Researcher: How does a small helical binder cover a greasy patch while accommodating the charged loops beside it? That is the problem posed by this site on a recombinase family protein from Vibrio parahaemolyticus.

The target is: MRLGFVLDDGDLAIQLRALDAARCDQIVQGDALDVVKRLSGGDVLVVWRIDKLATDLSRLQRIIKQVHDAGASLELIFERINSRAGGDFNLPALVNLFEKI

The starting minibinder, our first template, is: SKVMKLVKKVYRKMSKKGLKRLARAFIREVKEIMEKTKDEEEMEREIKFIAFIYQIRMIARERRRGGEEEEEEEEEEEEEEED

The two are predicted to dock like this:
Amino acid sequence: MRLGFVLDDGDLAIQLRALDAARCDQIVQGDALDVVKRLSGGDVLVVWRIDKLATDLSRLQRIIKQVHDAGASLELIFERINSRAGGDFNLPALVNLFEKI
Amino acid sequence: SKVMKLVKKVYRKMSKKGLKRLARAFIREVKEIMEKTKDEEEMEREIKFIAFIYQIRMIARERRRGGEEEEEEEEEEEEEEED
Repeated sequence: MRLGFVLDDGDLAIQLRALDAARCDQIVQGDALDVVKRLSGGDVLVVWRIDKLATDLSRLQRIIKQVHDAGASLELIFERINSRAGGDFNLPALVNLFEKI
Repeated sequence: SKVMKLVKKVYRKMSKKGLKRLARAFIREVKEIMEKTKDEEEMEREIKFIAFIYQIRMIARERRRGGEEEEEEEEEEEEEEED
């Protein structure tokens, strides 16, 4: 399932257009940590930009970890990134490096 | 300060790679945080976060250039004319 996540802010309209173009099966809003609990193996969490998921590194890491732990992937439209466990792009590892700085 | 050293480092990396639009957007966001956020600890945390975001964006664009994709309109790429 391709699950789109939006943040209800001043950019809501552009987020909705981007997620619609990305062929999301559902689009949801709310607490990102609650939303990622709905993910299952093979699902894709689709988000317009990475900064819509969180406003700090610790929370971002928790969200990405839960996505990967579910066997799902994170697709970032603006960044053109697909992050999954064992993939070429390992966002959790990069987040850990910046938390130590 | 330490966070401003990080901002300069990230900005210089993007500029050296010819990513001028990305670098300008990064500085714009840092300035907005400094103007909006009065609590210094919160401001520092927000700036560190935006610096991480832009480093991720830089790395992602760097990987696409290695693939010879011409989707990016990087008019500043002329300075990297190494064979």

Modeller: Every structure and every effect on binding here is computed, not measured.

Researcher: The first candidate is I53→L/Y54→D, in binder helix 3. I53 rests against target I50, while Y54 has no steady partner. Which way, if any, would binding move?

Modeller: Downward, by prediction. L53 only grazes target I50 and D51, and binder I56 loses target F89 and L91. Looser packing may be responsible, but the two substitutions cannot be separated.

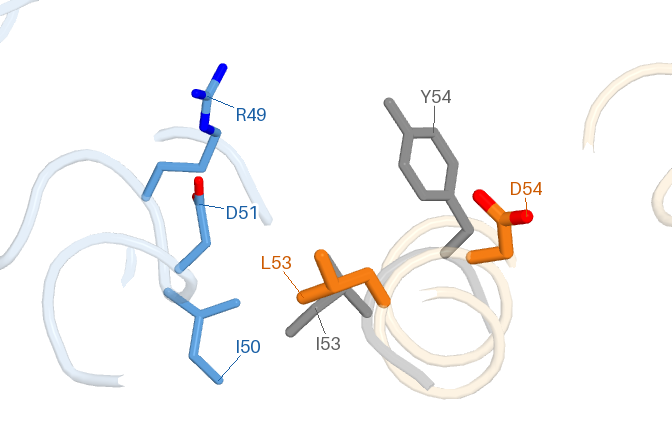
I53→L/Y54→D near target R49, I50 and D51, with old side chains gray, new ones orange and target residues blue. Each close-up shows one of several predicted models, with close polar atoms joined by dashes; the text goes by what most predictions agree on, which may be fewer bonds.

Researcher: Consider V10→L/K13→V, in helix 1, where neither residue holds a target contact. Worth it?

Modeller: Probably, yes. A gain is predicted, and this becomes the template. Neither new residue reaches the target, but binder L6 and K48 now meet target I101, and K48 hydrogen-bonds to the target's E99 backbone. The benefit looks indirect, perhaps through how the helices settle.

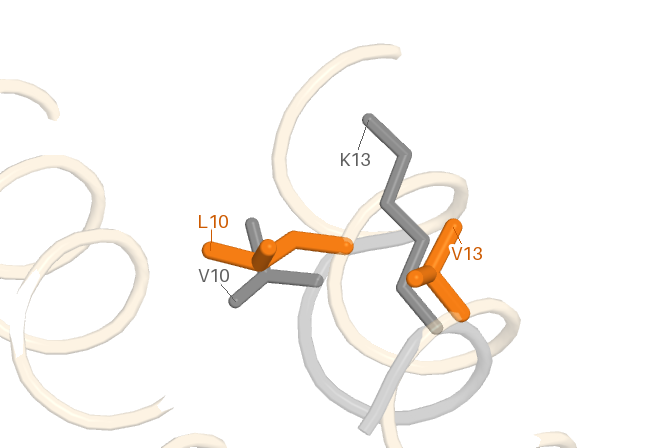
V10→L/K13→V, with no target residue close enough to draw.

Researcher: Judge F49→H/F52→R, in helix 3. F49 covers target D51 and A54 through L57; F52 nestles among target I50, L57, L60, L91, L94, V95 and F98. Does binding drop?

Modeller: Yes, predicted binding drops steeply, and no reliable bound arrangement emerges. Burying arginine's charge among hydrocarbons is probably costly, though the smaller, more polar histidine may contribute.

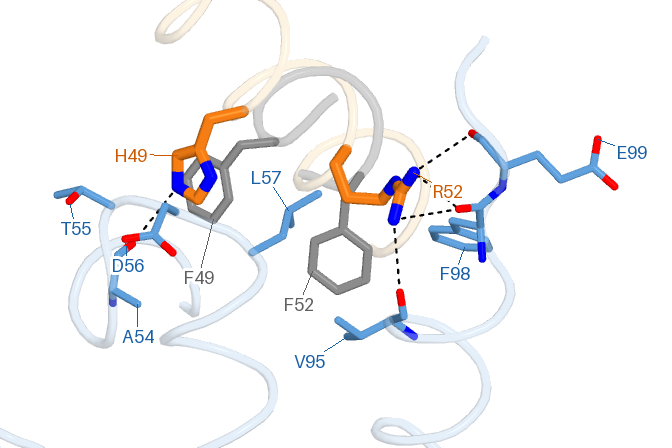
F49→H/F52→R with target A54 through L57, V95 and F98.

Researcher: Binder K48 bonds to the backbone of target E99 and I101, while binder R57 sits near the like charge of target R49. Where would K48→E/R57→M take binding?

Modeller: Far downward in the prediction, with no dependable placement. Glutamate cannot donate lysine's hydrogen bonds, which may outweigh any repulsion that methionine relieves. Neither effect is isolated.

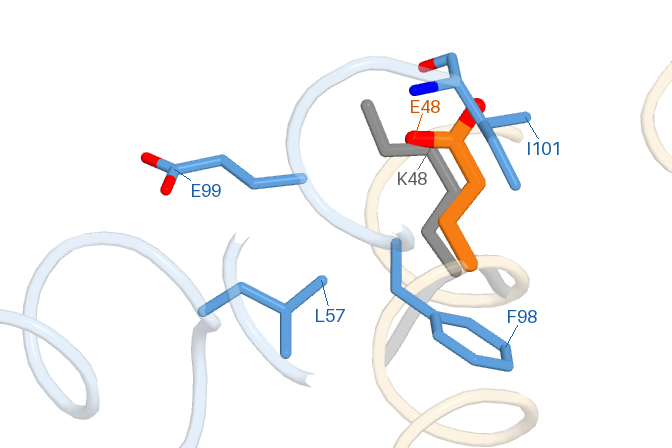
K48→E laid onto the earlier design's pose, beside target L57, F98, E99 and I101.

Researcher: Is F49→V/A60→E worthwhile? F49 lies along the target's A54 to D56 loop, and A60, further along helix 3, touches target E79.

Modeller: Probably not; binding is predicted to fall sharply, and the complex is uncertain. Valine may cover too little of the loop, glutamate may repel target E79, or both.

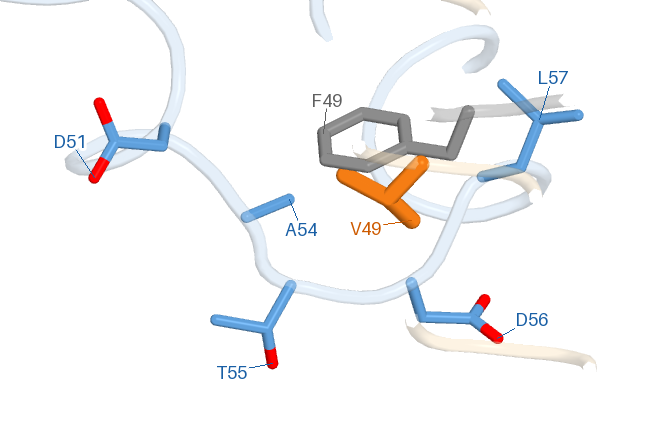
F49→V with target D51 and A54 through L57.

Researcher: M43, in helix 3, has no lasting target contact. Does binding drop with M43→A?

Modeller: No, it is predicted to hold about steady, and the template stays. Alanine makes no contact either. Binder R63 loses its bond to the target's R80 backbone, apparently at little cost.

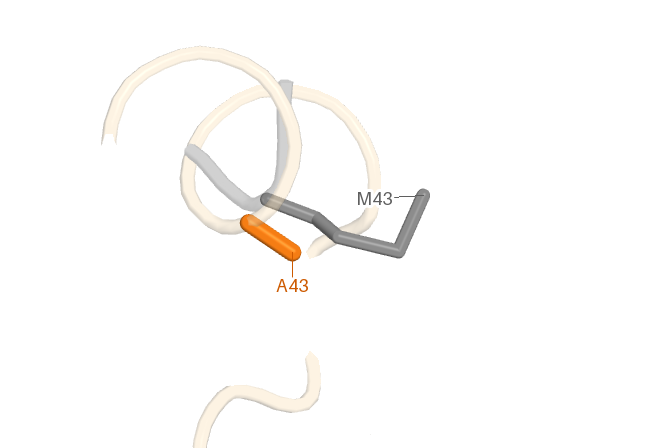
M43→A, with no target residue within drawing range.

Researcher: F49→Y adds a hydroxyl to the ring lying over target D51 and A54 through L57. In what direction would binding move?

Modeller: Upward, by prediction, so Y49 enters the template. It still covers target A54 through L57 and adds a hydrogen bond to the A54 backbone. Tyrosine likely suits a loop offering both a packing surface and an available polar group.

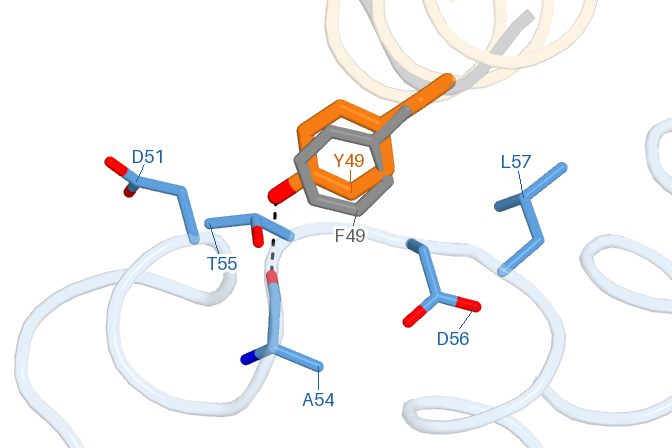
F49→Y beside target D51 and A54 through L57.

Researcher: What about A51→Q, where helix 3 touches target F98? Worth making?

Modeller: Probably not; a large loss is expected. Q51 keeps no steady contact, the binder shifts, and its K48 loses both bonds to the target backbone. There seems to be too little room here for glutamine.

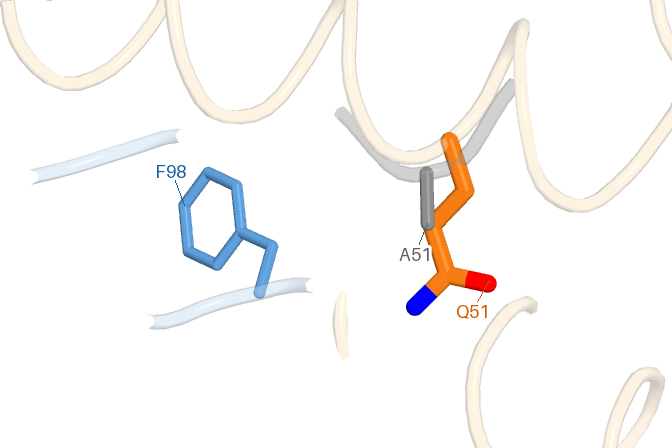
A51→Q beside target F98.

Researcher: Judge K48→R. The lysine bonds to the backbone of target E99 and I101 and leans on I101. Does binding fall?

Modeller: No, predicted binding climbs, and R48 is carried forward. Arginine retains the bond and packing with target I101, but not the E99 bond. Its broad, positive tip may suit the end of the target chain, though the contacts alone don't explain the gain.

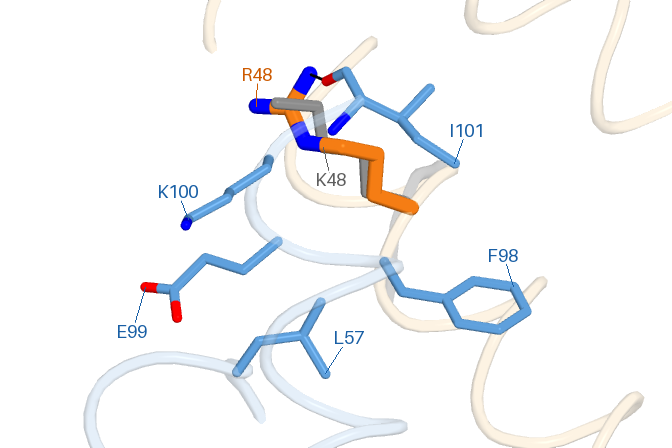
K48→R with target L57 and F98 through I101.

Researcher: Binder V3, in helix 1, brushes target I101, and binder F52 fills the hydrophobic patch. Which way would V3→I/F52→L send binding?

Modeller: Steeply downward, as modelled. I3 has no stable contact. L52 keeps target L57, L94, V95 and F98 but loses I50, L60 and L91. Leucine plausibly underfills the ring's space, although the substitution at position 3 could share the blame.

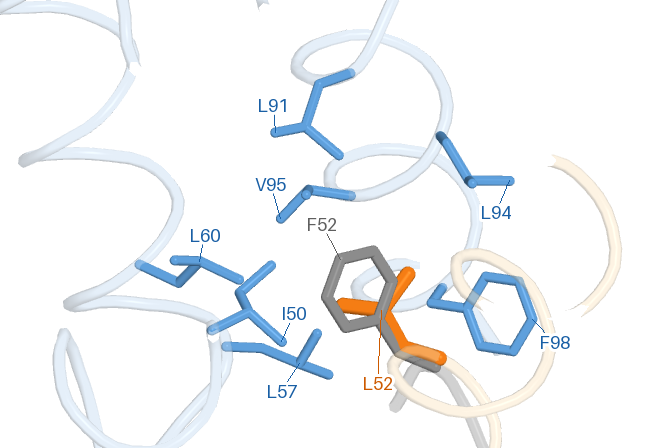
F52→L among target I50, L57, L60, L91, L94, V95 and F98.

Researcher: I56, in helix 3, meets target E79, I81, F89 and L94. Is I56→V worth it?

Modeller: Probably not; the predicted loss is large. Valine retains only target E79. Being one carbon smaller, it apparently cannot reach the hydrophobic partners.

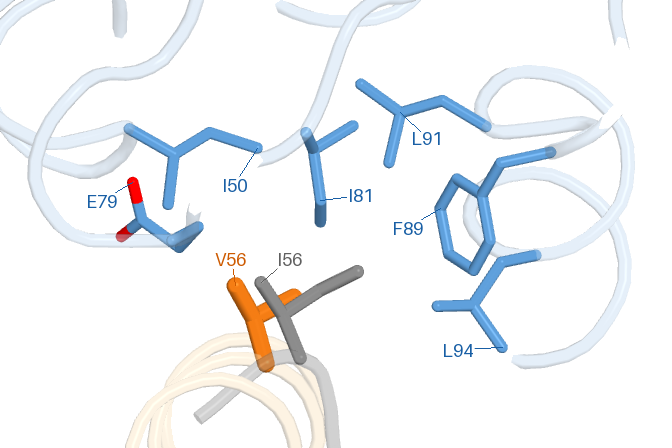
I56→V with target I50, E79, I81, F89, L91 and L94.

Researcher: Then judge I56→V/R64→Q, which also replaces a helix 3 arginine lying against positively charged target R80. Does binding drop?

Modeller: Yes, it is predicted to drop below the template's, though less severely than with valine alone. V56 touches target E79 and I81, and Q64 hydrogen-bonds to target R80. Exchanging repulsion for a bond may partly compensate for the smaller side chain.

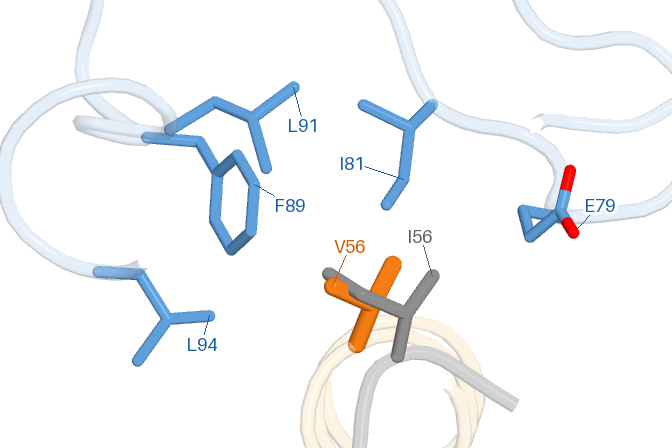
I56→V in the paired candidate, with target E79, I81, F89, L91 and L94.

Researcher: K8, in helix 1, has no regular target partner. How would K8→R move binding, if at all?

Modeller: Far downward, in the prediction. R8 also stays off the target, yet binder R48 loses target I101 and binder F52 loses target I50. The contacts don't reveal why such a mild substitution does this.

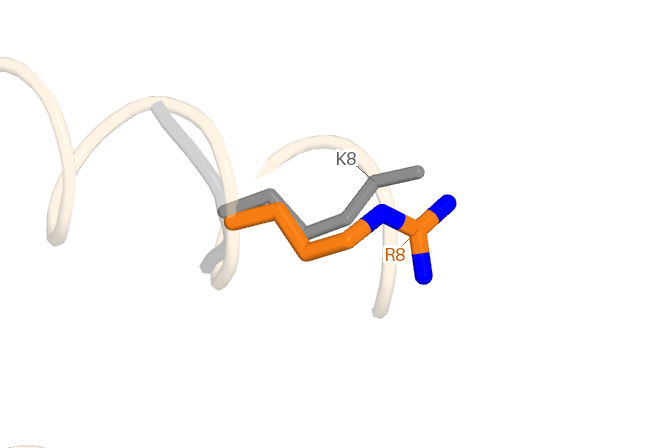
K8→R, with no target residue near enough to show.

Researcher: Binder L6 joins helix 1 to target F98 and I101, and binder A60 touches target E79. Is L6→I/A60→K worth having?

Modeller: Probably not; binding is expected to fall. I6 keeps only target I101, while K60 meets target R80. Losing the aromatic contact or bringing positive charges together could hurt, despite a new salt bridge from binder R57 to target D51.

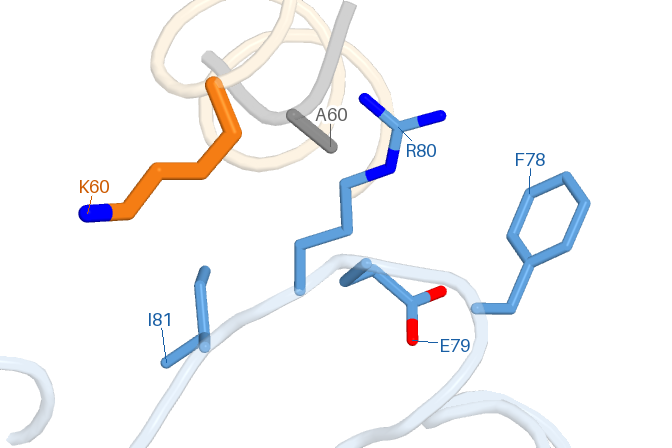
A60→K beside target F78 through I81.

Researcher: Y49 covers target A54 through L57 and bonds to the backbone there. Does binding drop with Y49→P?

Modeller: Yes, heavily, by prediction, and the binder finds no convincing position. Proline removes both ring and hydroxyl, and probably distorts helix 3 because it lacks a backbone amide hydrogen.

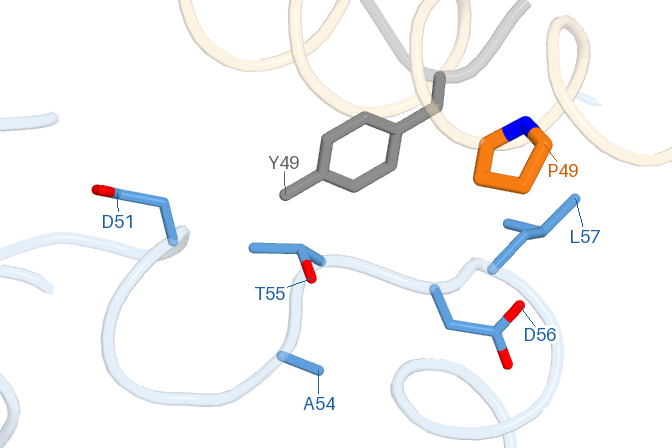
Y49→P with target D51 and A54 through L57.

Researcher: In helix 3, Q55 lies against target L94 and F98, and I56 against target E79, I81, F89 and L94. Which direction for Q55→F/I56→L?

Modeller: Upward, as computed, making this the template. F55 keeps glutamine's partners. L56 retains target E79 and I81 and trades F89 and L94 for I50 and L91. A ring may match that nonpolar surface better, and leucine's branching may fit better, but neither earns the credit alone.

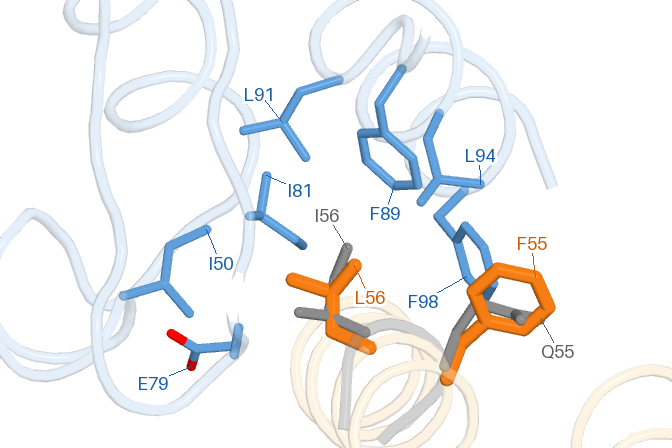
Q55→F/I56→L among target I50, E79, I81, L91, L94 and F98.

Researcher: Binder R63 bonds to the backbone of target R80, and binder R64 rests against the same residue. Is R63→L/R64→K worthwhile?

Modeller: Probably not; weaker binding is predicted. L63 has no steady contact, while K64 still touches target R80. The pair seemingly gives up a hydrogen bond without removing the positive charge next to that arginine.

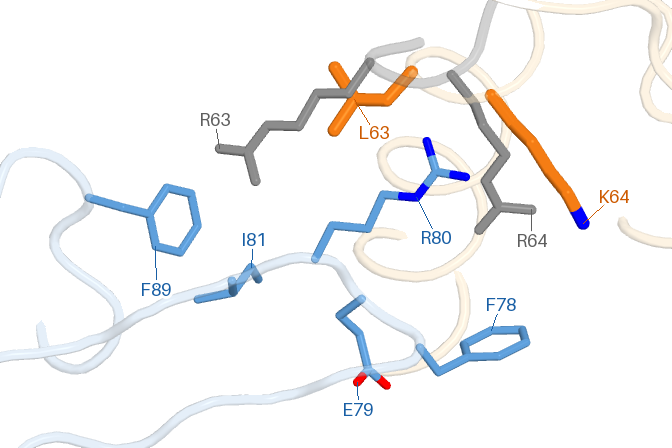
R63→L/R64→K with target F78 through I81 and F89.

Researcher: Judge A60→Q, replacing the alanine against target E79. Does binding drop?

Modeller: No, it is expected to stay about level, so the template keeps alanine. Q60 merely skims target F78, E79 and R80, suggesting room for a neutral side chain but little to grip.

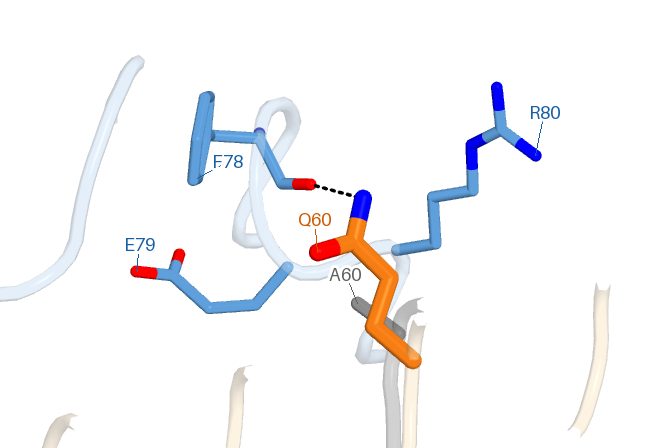
A60→Q beside target F78, E79 and R80.

Researcher: M14, in helix 1, makes no sustained target contact. Where would M14→L move binding?

Modeller: In no clear direction; the prediction stays put, as does the template. Leucine also lies off the interface, which probably explains it.

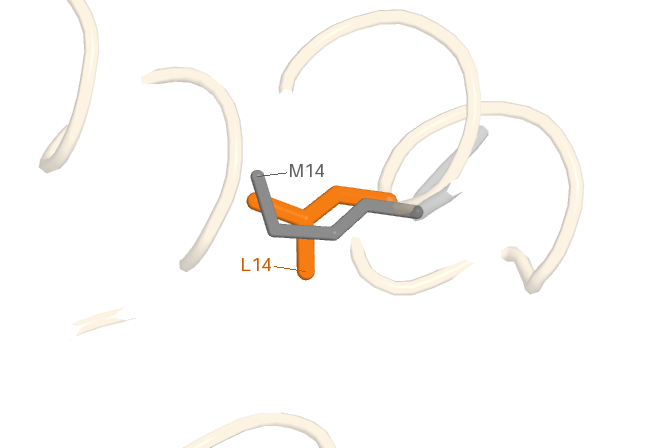
M14→L, with no target residue close enough to appear.

Researcher: Which design comes out best overall?

Modeller: The one carrying V10→L/K13→V/K48→R/F49→Y/Q55→F/I56→L. It is predicted to bind far better than the start, with a confidently modelled interface.

Its sequence is: SKVMKLVKKLYRVMSKKGLKRLARAFIREVKEIMEKTKDEEEMEREIRYIAFIYFLRMIARERRRGGEEEEEEEEEEEEEEED

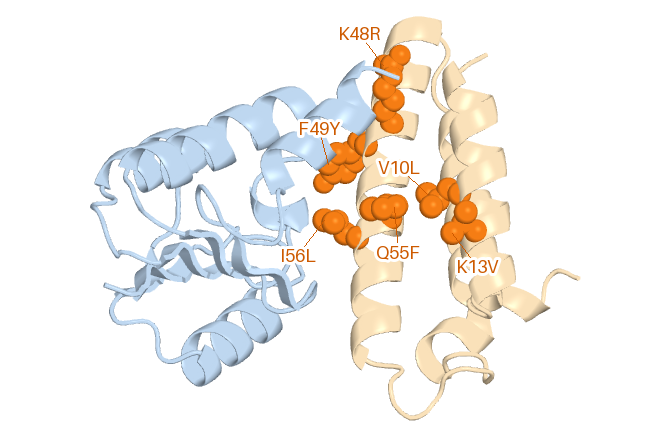
The whole final complex, target pale blue and binder pale orange, with side chains that differ from the start as orange spheres.

Researcher: What does this target want from a binder?

Modeller: The predictions favor a well-filled hydrophobic face on binder helix 3: phenylalanine at 52 in the central patch, F55 and L56 together beside it, and a small alanine at 51 against target F98. Around that face, they favor hydrogen bonds to the target backbone, from binder R48 to I101, from the aromatic Y49 to A54 and, less certainly, from R63 to R80. Helix 1 supports the interface through L6, with the L10 and V13 pair apparently helping indirectly.

They argue against shrinking binder position 56, crowding 51 or putting proline at 49. Paired substitutions also caution against a smaller or charged residue at 52, a smaller one at 49, an acid at 48 and either charge at 60. Even away from the interface, a conservative substitution such as K8→R can carry a large predicted cost.